The starting design was a 122-residue nanobody that lay across the strands of the DOMON domain of *Caenorhabditis elegans* protein Y73F4A.2, mainly through its CDR2 and CDR3 loops. All the complexes described here were modeled, and all the binding outcomes were predicted from them rather than measured.

Target sequence: SDFEVYWRFANNSINMQFMNTDIKNNEWTGVGFGDDKNNFVGVFFMVSNNQVTVRTGSTTQHGPPTFTQSGTNTASVSTQALNYFPEDKTMSAVVQIPIQFNGRSLQSCQKWRFVKSG

Starting design: QWQLVESGGGLVQAGGSLRLSCTASGFTRIIYGMGWYRQTAGNEREWVAFILSNGKINYADSVKGRFTISRDNAKNTVYLQMNSLKPEDTAVYYCAARAFSLYGFEPLKLYWGQGTPVTVSS

Co-folded model of the target and the binder:
């Protein structure tokens, strides 16, 4: 699989190491949360100019994300936690996602969806 | 204390072969990939080849068809078989590991060995 994700709960957050090993410049990838495949919220990683940026928002199952905050909390990340290795098309990110995220509780019973453009 | 220990460098005639090895030990972080960079005087380190934990292998265009990377997971060791060597392959070859930790939110970073010199004479 092109997705490798490691996570744990700590301090009312999900601490996550997210990696995608098949992502090119001008593509995006990420993780979404929600039982409705046509409307879920998530954390999305954009690759451009060999750099990764992070946004939160919502998306449909196959559409591009809509980058708006909806809810009480957003994901946080330092710039030192974002890496892109163009030689093998691998991005990585370490993010902290609050359990109360964009109007949802992520503590349990939420479906996780790993998504990629293209 | 983590270590990346390279071996196998040396002096070889053009057209010859060398096999580099690199063994990782003492890592408290999770190693996601290992491979090789090389550096000539006055230049930045150049990516050569990498093998990831998921089995993906990538080579720089300049070495495709001549160099082969492989891994022995039981020994935490990667090898670079370098065939059909050219004078342009002369460099210090650095083992590199990509590793991360779930504790303390440490990102995926490169960790470097001390380097092993390779000289290809014409």
């Amino acid at each position: 699989s092109d997705f490798e994700v490691y996570w744990r709960f700590a301090n009312n957050s999900i601490n996550m190491q997210f990696m995608n090993t098949d992502i090119k410049n001008n593509e995006w990838t990420g993780v979404g949360f929600g039982d409705d495949k046509n409307n879920f919220v998530g954390v999305f990683f954009m690759v451009s100019n060999n750099q990764v940026t992070v946004r939160t928002g919502s998306t449909t199952q196959h559409g591009p994300p809509t980058f708006t905050q909806s809810g009480t909390n957003t994901a946080s990340v330092s710039t030192q936690a974002l890496n892109y290795f163009p030689e093998d098309k691998t991005m990585s990110a370490v993010v902290q996602i609050p359990i109360q995220f964009n109007g949802r509780s992520l503590q349990s019973c939420q479906k996780w969806r790993f998504v990629k453009s293209g | 204390q983590w270590q990346l220990v390279e071996s196998g460098g040396g002096l070889v005639q053009a057209g010859g072969s060398l096999r580099l090895s690199c063994t990782a030990s003492g890592f408290t972080r999770i190693i996601y990939g290992m491979g090789w960079y090389r550096q000539t005087a006055g230049n930045e380190r150049e990516w050569v080849a990498f093998i990831l934990s998921n089995g993906k292998i990538n080579y720089a265009d300049s070495v495709k068809g001549r160099f082969t990377i492989s891994r022995d997971n039981a020994k935490n060791t990667v090898y670079l078989q370098m065939n059909s060597l050219k004078p342009e392959d002369t460099a210090v070859y650095y083992c590199a590991a990509r590793a991360f930790s779930l504790y303390g939110f440490e990102p995926l970073k490169l960790y470097w060995g001390q380097g092993t010199p390779v000289t290809v004479s014409s």

Numbering runs sequentially along each chain, not by an antibody scheme. In the binder's CDR3, Phe100 covered target Tyr6, Gln17 and Met19, Leu108 and Leu110 leaned on target Phe85, and Arg98 paired with target Asp88. The binder's Tyr32, Leu52, Asn54 and Lys56 gathered around target Thr21, in a loop. This was the first working design, the best so far against which each candidate was compared.

## Candidate 1: positions 32, 52 and 107

With lysine in place of Tyr32, tyrosine in place of Leu52 and valine in place of Pro107, the nanobody was predicted to bind far worse. The original residues had touched target Glu4, Met19, Thr21, Gln80 and Ala81. The candidate could not be placed reliably on the target, so contacts could not explain the loss, and it was set aside.

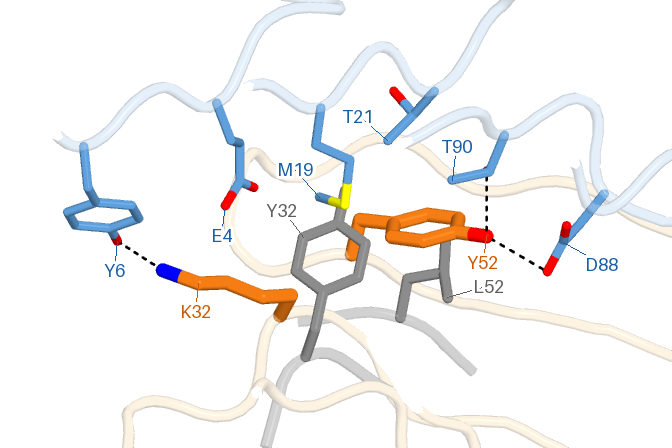
Lysine in place of Tyr32 and tyrosine in place of Leu52 near target Glu4, Met19 and Thr21, with old side chains gray, new ones orange and target residues blue. Dashes in these pictures mark polar contacts in a single prediction; some don't hold up in repeat predictions, and the text doesn't count them.

## Candidate 2: positions 32, 53 and 102

Asparagine in place of Tyr32, arginine in place of Ser53 and isoleucine in place of Leu102 were expected to make a far stronger binder. Ser53 had only grazed target Glu4, whereas Arg53 formed a salt bridge with it. Asn32 traded the tyrosine's packing for a hydrogen bond to the same glutamate. Ile102 stayed against target Tyr6 but lacked the backbone hydrogen bond to target Arg8. Giving Glu4 polar partners plausibly helped, though no mutation was isolated here. All three entered the working design.

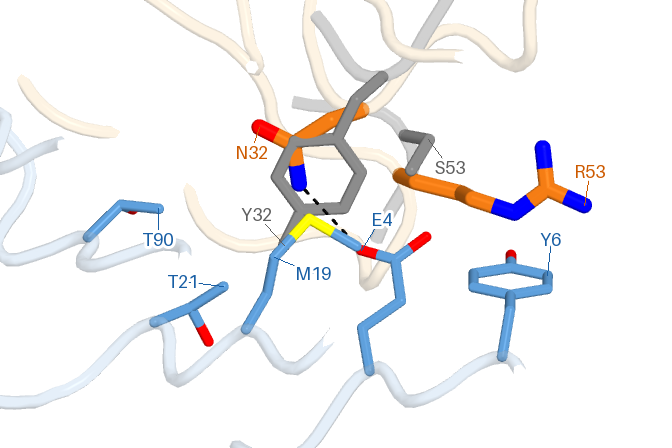
Asparagine in place of Tyr32 and arginine in place of Ser53, near target Glu4, Tyr6 and Met19.

## Candidate 3: position 105

Threonine in place of Phe105, in CDR3, was predicted to be harmless but no help. The ring had touched target Arg8, Asn15, Met16 and Val94, while the smaller threonine met target Gln80 instead. That broad aromatic contact was apparently dispensable, though the working design kept it.

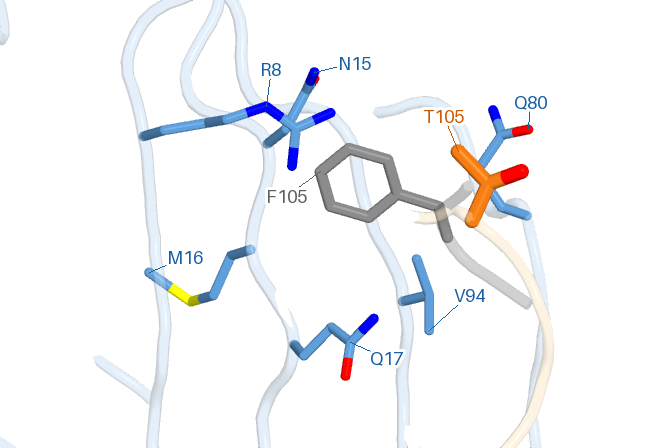
Threonine in place of Phe105, with target Arg8, Gln80 and Val94.

## Candidate 4: position 108

The predicted effect of asparagine in place of Leu108 was negative. Leucine had nestled among target Met19, Phe85 and Ser92. Asparagine still touched Phe85 and hydrogen-bonded to Ser92, but lost Met19. A polar amide probably suited this largely greasy patch less well, and leucine stayed.

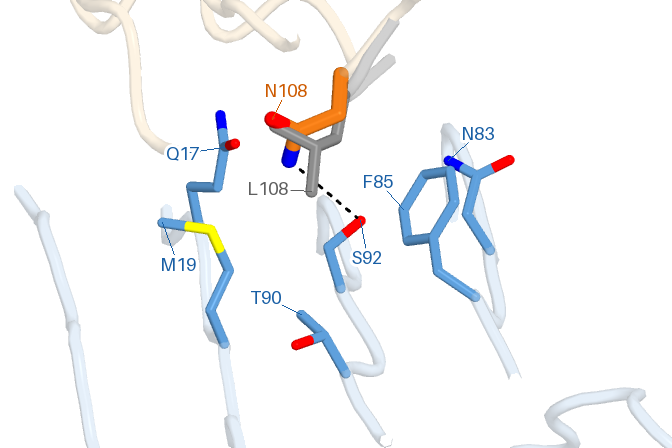
Asparagine in place of Leu108, beside target Met19, Phe85 and Ser92.

## Candidate 5: position 102

Restoring leucine in place of Ile102 was computed to be neutral. Either isomer rested on target Tyr6, which suggested that the predicted gain in candidate 2 came from position 32, position 53 or both. Isoleucine was retained.

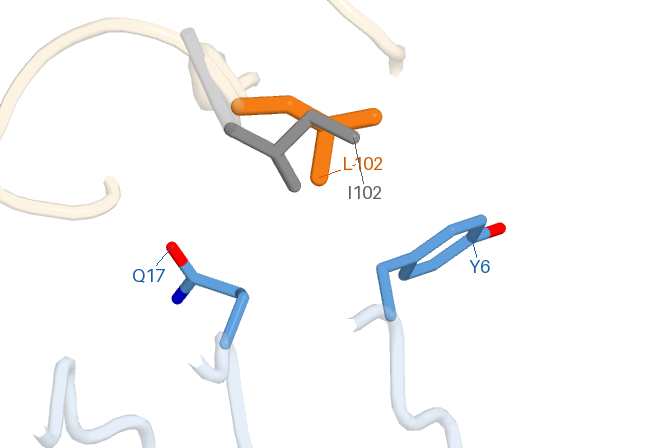
Leucine in place of Ile102, near target Tyr6 and Gln17.

## Candidate 6: positions 56, 58 and 102

A candidate with arginine in place of Lys56, aspartate in place of Asn58 and leucine in place of Ile102 was predicted to bind about as well as the working design. Arg56 exchanged a salt bridge with target Asp2 for one with target Asp22, and hydrogen-bonded to the target backbone at Thr21 and Asp88. Asp58 remained against Asp88, and Leu102 regained its backbone bond to target Arg8. The added polar contacts brought no evident net benefit, and nothing was carried forward.

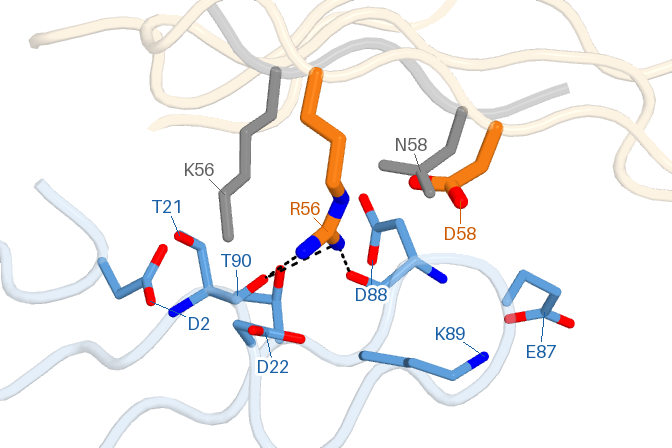
Arginine in place of Lys56 and aspartate in place of Asn58, with target Asp2, Thr21, Asp22 and Asp88.

## Candidate 7: positions 100, 105 and 108

Aspartate in place of Phe100, alanine in place of Phe105 and glycine in place of Leu108 were together computed to be highly unfavorable. Three hydrophobic side chains were stripped from the target's strands, two of them from target Met19, and no trustworthy binding arrangement emerged. Lost nonpolar packing was the likely cause, although each mutation's share was unknown. The working design stood.

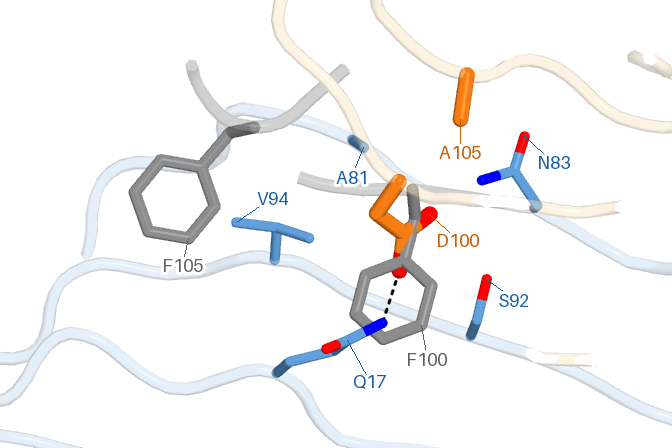
Alanine in place of Phe105 and aspartate in place of Phe100, with the old binder overlaid on the new pose near target Gln17, Asn83 and Val94.

## Candidate 8: positions 53, 100 and 103

The predicted effect of lysine in place of Arg53, valine in place of Phe100 and aspartate in place of Tyr103 was negligible. Lysine preserved the salt bridge to target Glu4, suggesting that either cation could serve. Valine kept target Gln17 and Met19 but lost Tyr6. Asp103 made a backbone hydrogen bond to target Arg8, which the tyrosine had only brushed. Gains and losses may have canceled, and none of the mutations was kept.

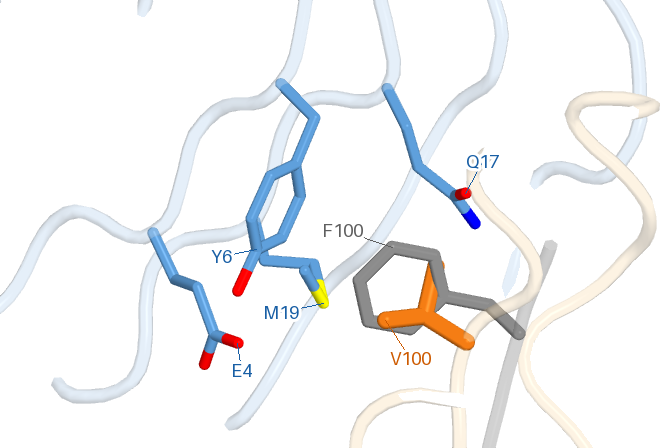
Valine in place of Phe100, near target Tyr6, Gln17 and Met19.

## Candidate 9: position 58

On its own, aspartate in place of Asn58 was predicted to be harmless. Both similarly shaped side chains lay against target Asp88, and the contacts did not explain why the like charge was tolerated. Asparagine remained.

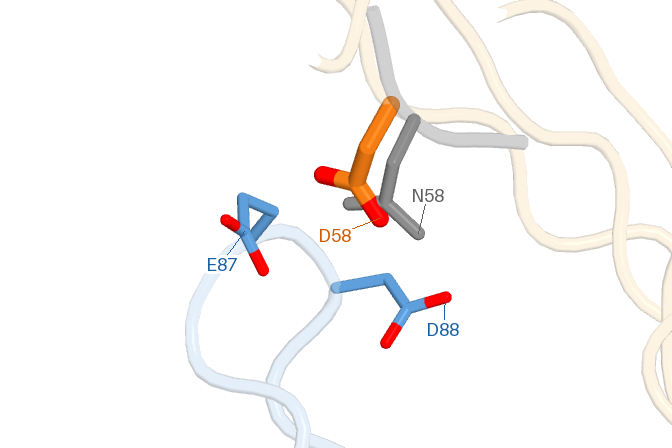
Aspartate in place of Asn58, beside target Glu87 and Asp88.

## Candidate 10: position 52

With arginine in place of Leu52, the nanobody was expected to be a slightly stronger binder. Leucine had simply rested on target Thr21. Arginine formed a salt bridge with target Asp88 and hydrogen-bonded to the backbone of both residues, as a long cation with several donors can. The binder's Tyr37, Phe50 and Asn58 also gained contacts with the acidic loop holding target Glu87 and Asp88. Hydrogen bonds lost by binder Asn54 and Arg98 may have limited the benefit. Arg52 joined the working design.

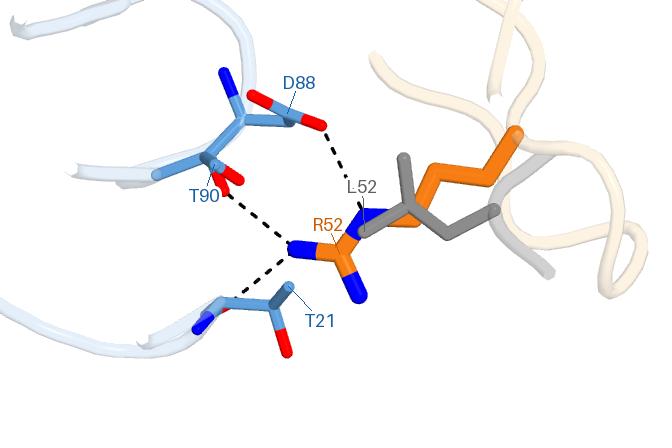
Arginine in place of Leu52, with target Thr21, Asp88 and Thr90.

## Candidate 11: position 52

Tyrosine in place of Arg52 was predicted to be harmful. The ring still lay on target Asp88, but the salt bridge and the bonds to the target backbone disappeared, as did neighboring contacts with the acidic loop. Bulk without charge seemed a poor substitute, and arginine stayed.

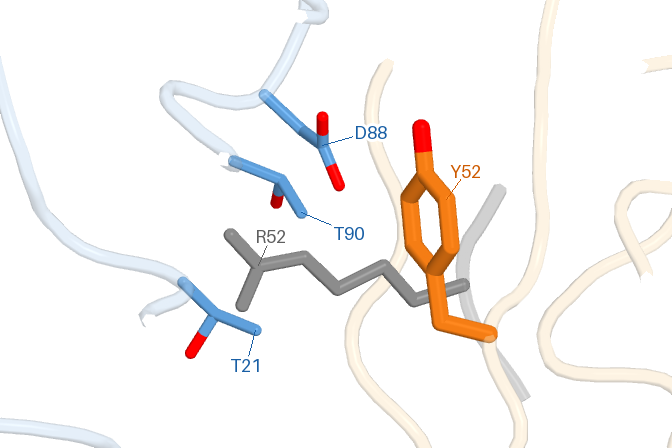
Tyrosine in place of Arg52, with target Thr21, Asp88 and Thr90.

## Candidate 12: position 52

Lysine in place of Arg52 was computed to be slightly unfavorable. It kept the hydrogen bonds to the target backbone at Thr21 and Asp88, but not the salt bridge. Arginine's branched guanidinium could probably engage backbone and carboxylate together more easily than a single amino group, and it was retained.

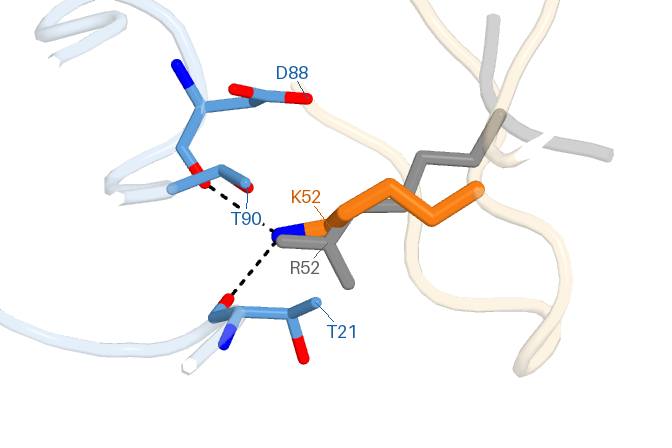
Lysine in place of Arg52, with target Thr21, Asp88 and Thr90.

## Candidate 13: position 107

The candidate with glycine in place of Pro107 was predicted to bind better. Proline had touched target Ala81, whereas glycine made a backbone hydrogen bond to target Gln17. Nearby, binder Leu108 gained a backbone bond to target Ser92, and binder Phe105 reached target Val94. Glycine has the amide hydrogen and flexibility that proline lacks, which may have let CDR3 settle against the strands. The mutation was carried forward.

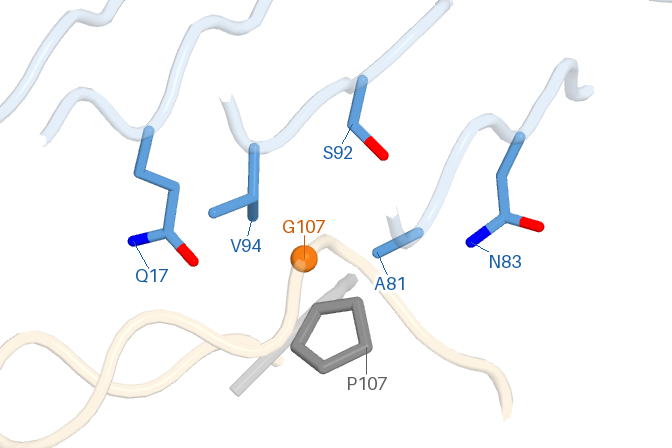
Glycine in place of Pro107, near target Gln17, Ala81 and Ser92.

## Candidate 14: position 100

Isoleucine in place of Phe100 was expected to give a slightly weaker binder. It kept the ring's contacts with target Tyr6 and Met19 and added Gln17. Binder Ile102 gained a backbone bond to Gln17, but binder Glu106 and Leu108 lost theirs to target Gln17 and Ser92, respectively. The branched side chain may have nudged the loop out of its fit, although valine had been tolerated in a different setting. Phenylalanine stayed.

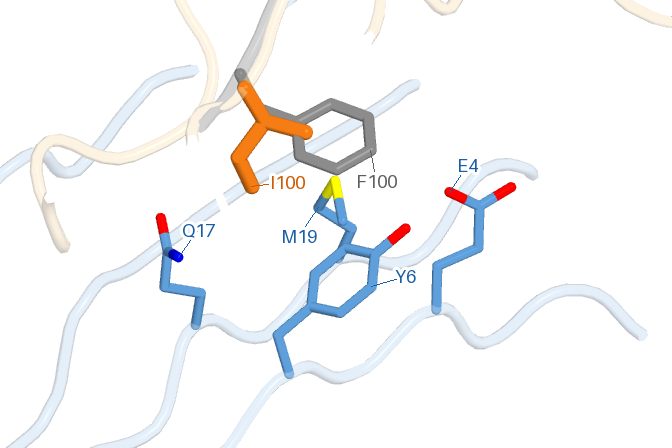
Isoleucine in place of Phe100, near target Tyr6, Gln17 and Met19.

## The resulting design

Candidate 13 was the best overall, with a confidently modeled interface, and was predicted to bind far better than the starting design. Its new residues were Asn32, Arg52, Arg53, Ile102 and Gly107.

Final design: QWQLVESGGGLVQAGGSLRLSCTASGFTRIINGMGWYRQTAGNEREWVAFIRRNGKINYADSVKGRFTISRDNAKNTVYLQMNSLKPEDTAVYYCAARAFSIYGFEGLKLYWGQGTPVTVSS

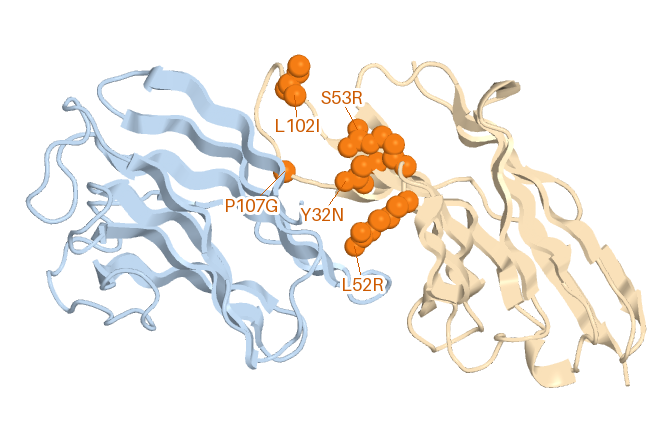
The whole final complex, with the target pale blue, the binder pale orange and side chains that differ from the start as orange spheres.

Against this target, the predictions favored positive charge in CDR2 facing the acidic residues. At binder position 52, opposite target Asp88, arginine was slightly preferred to lysine or leucine and plainly preferred to tyrosine. Target Glu4 appeared to suit a cation at position 53, though that benefit was never separated from asparagine at 32.

In CDR3, the predictions favored hydrophobic cover for target Tyr6, Met19 and Phe85: leucine at 108, phenylalanine narrowly over isoleucine at 100, and either leucine or isoleucine at 102. They also favored glycine over proline at 107, where the backbone could bond to target Gln17. Positions 56 and 58 tolerated the mutations tried, and 105 accepted threonine. The changes to avoid were an uncharged ring at 52, a polar amide at 108, and removing the large hydrophobic side chains at 100, 105 and 108 together.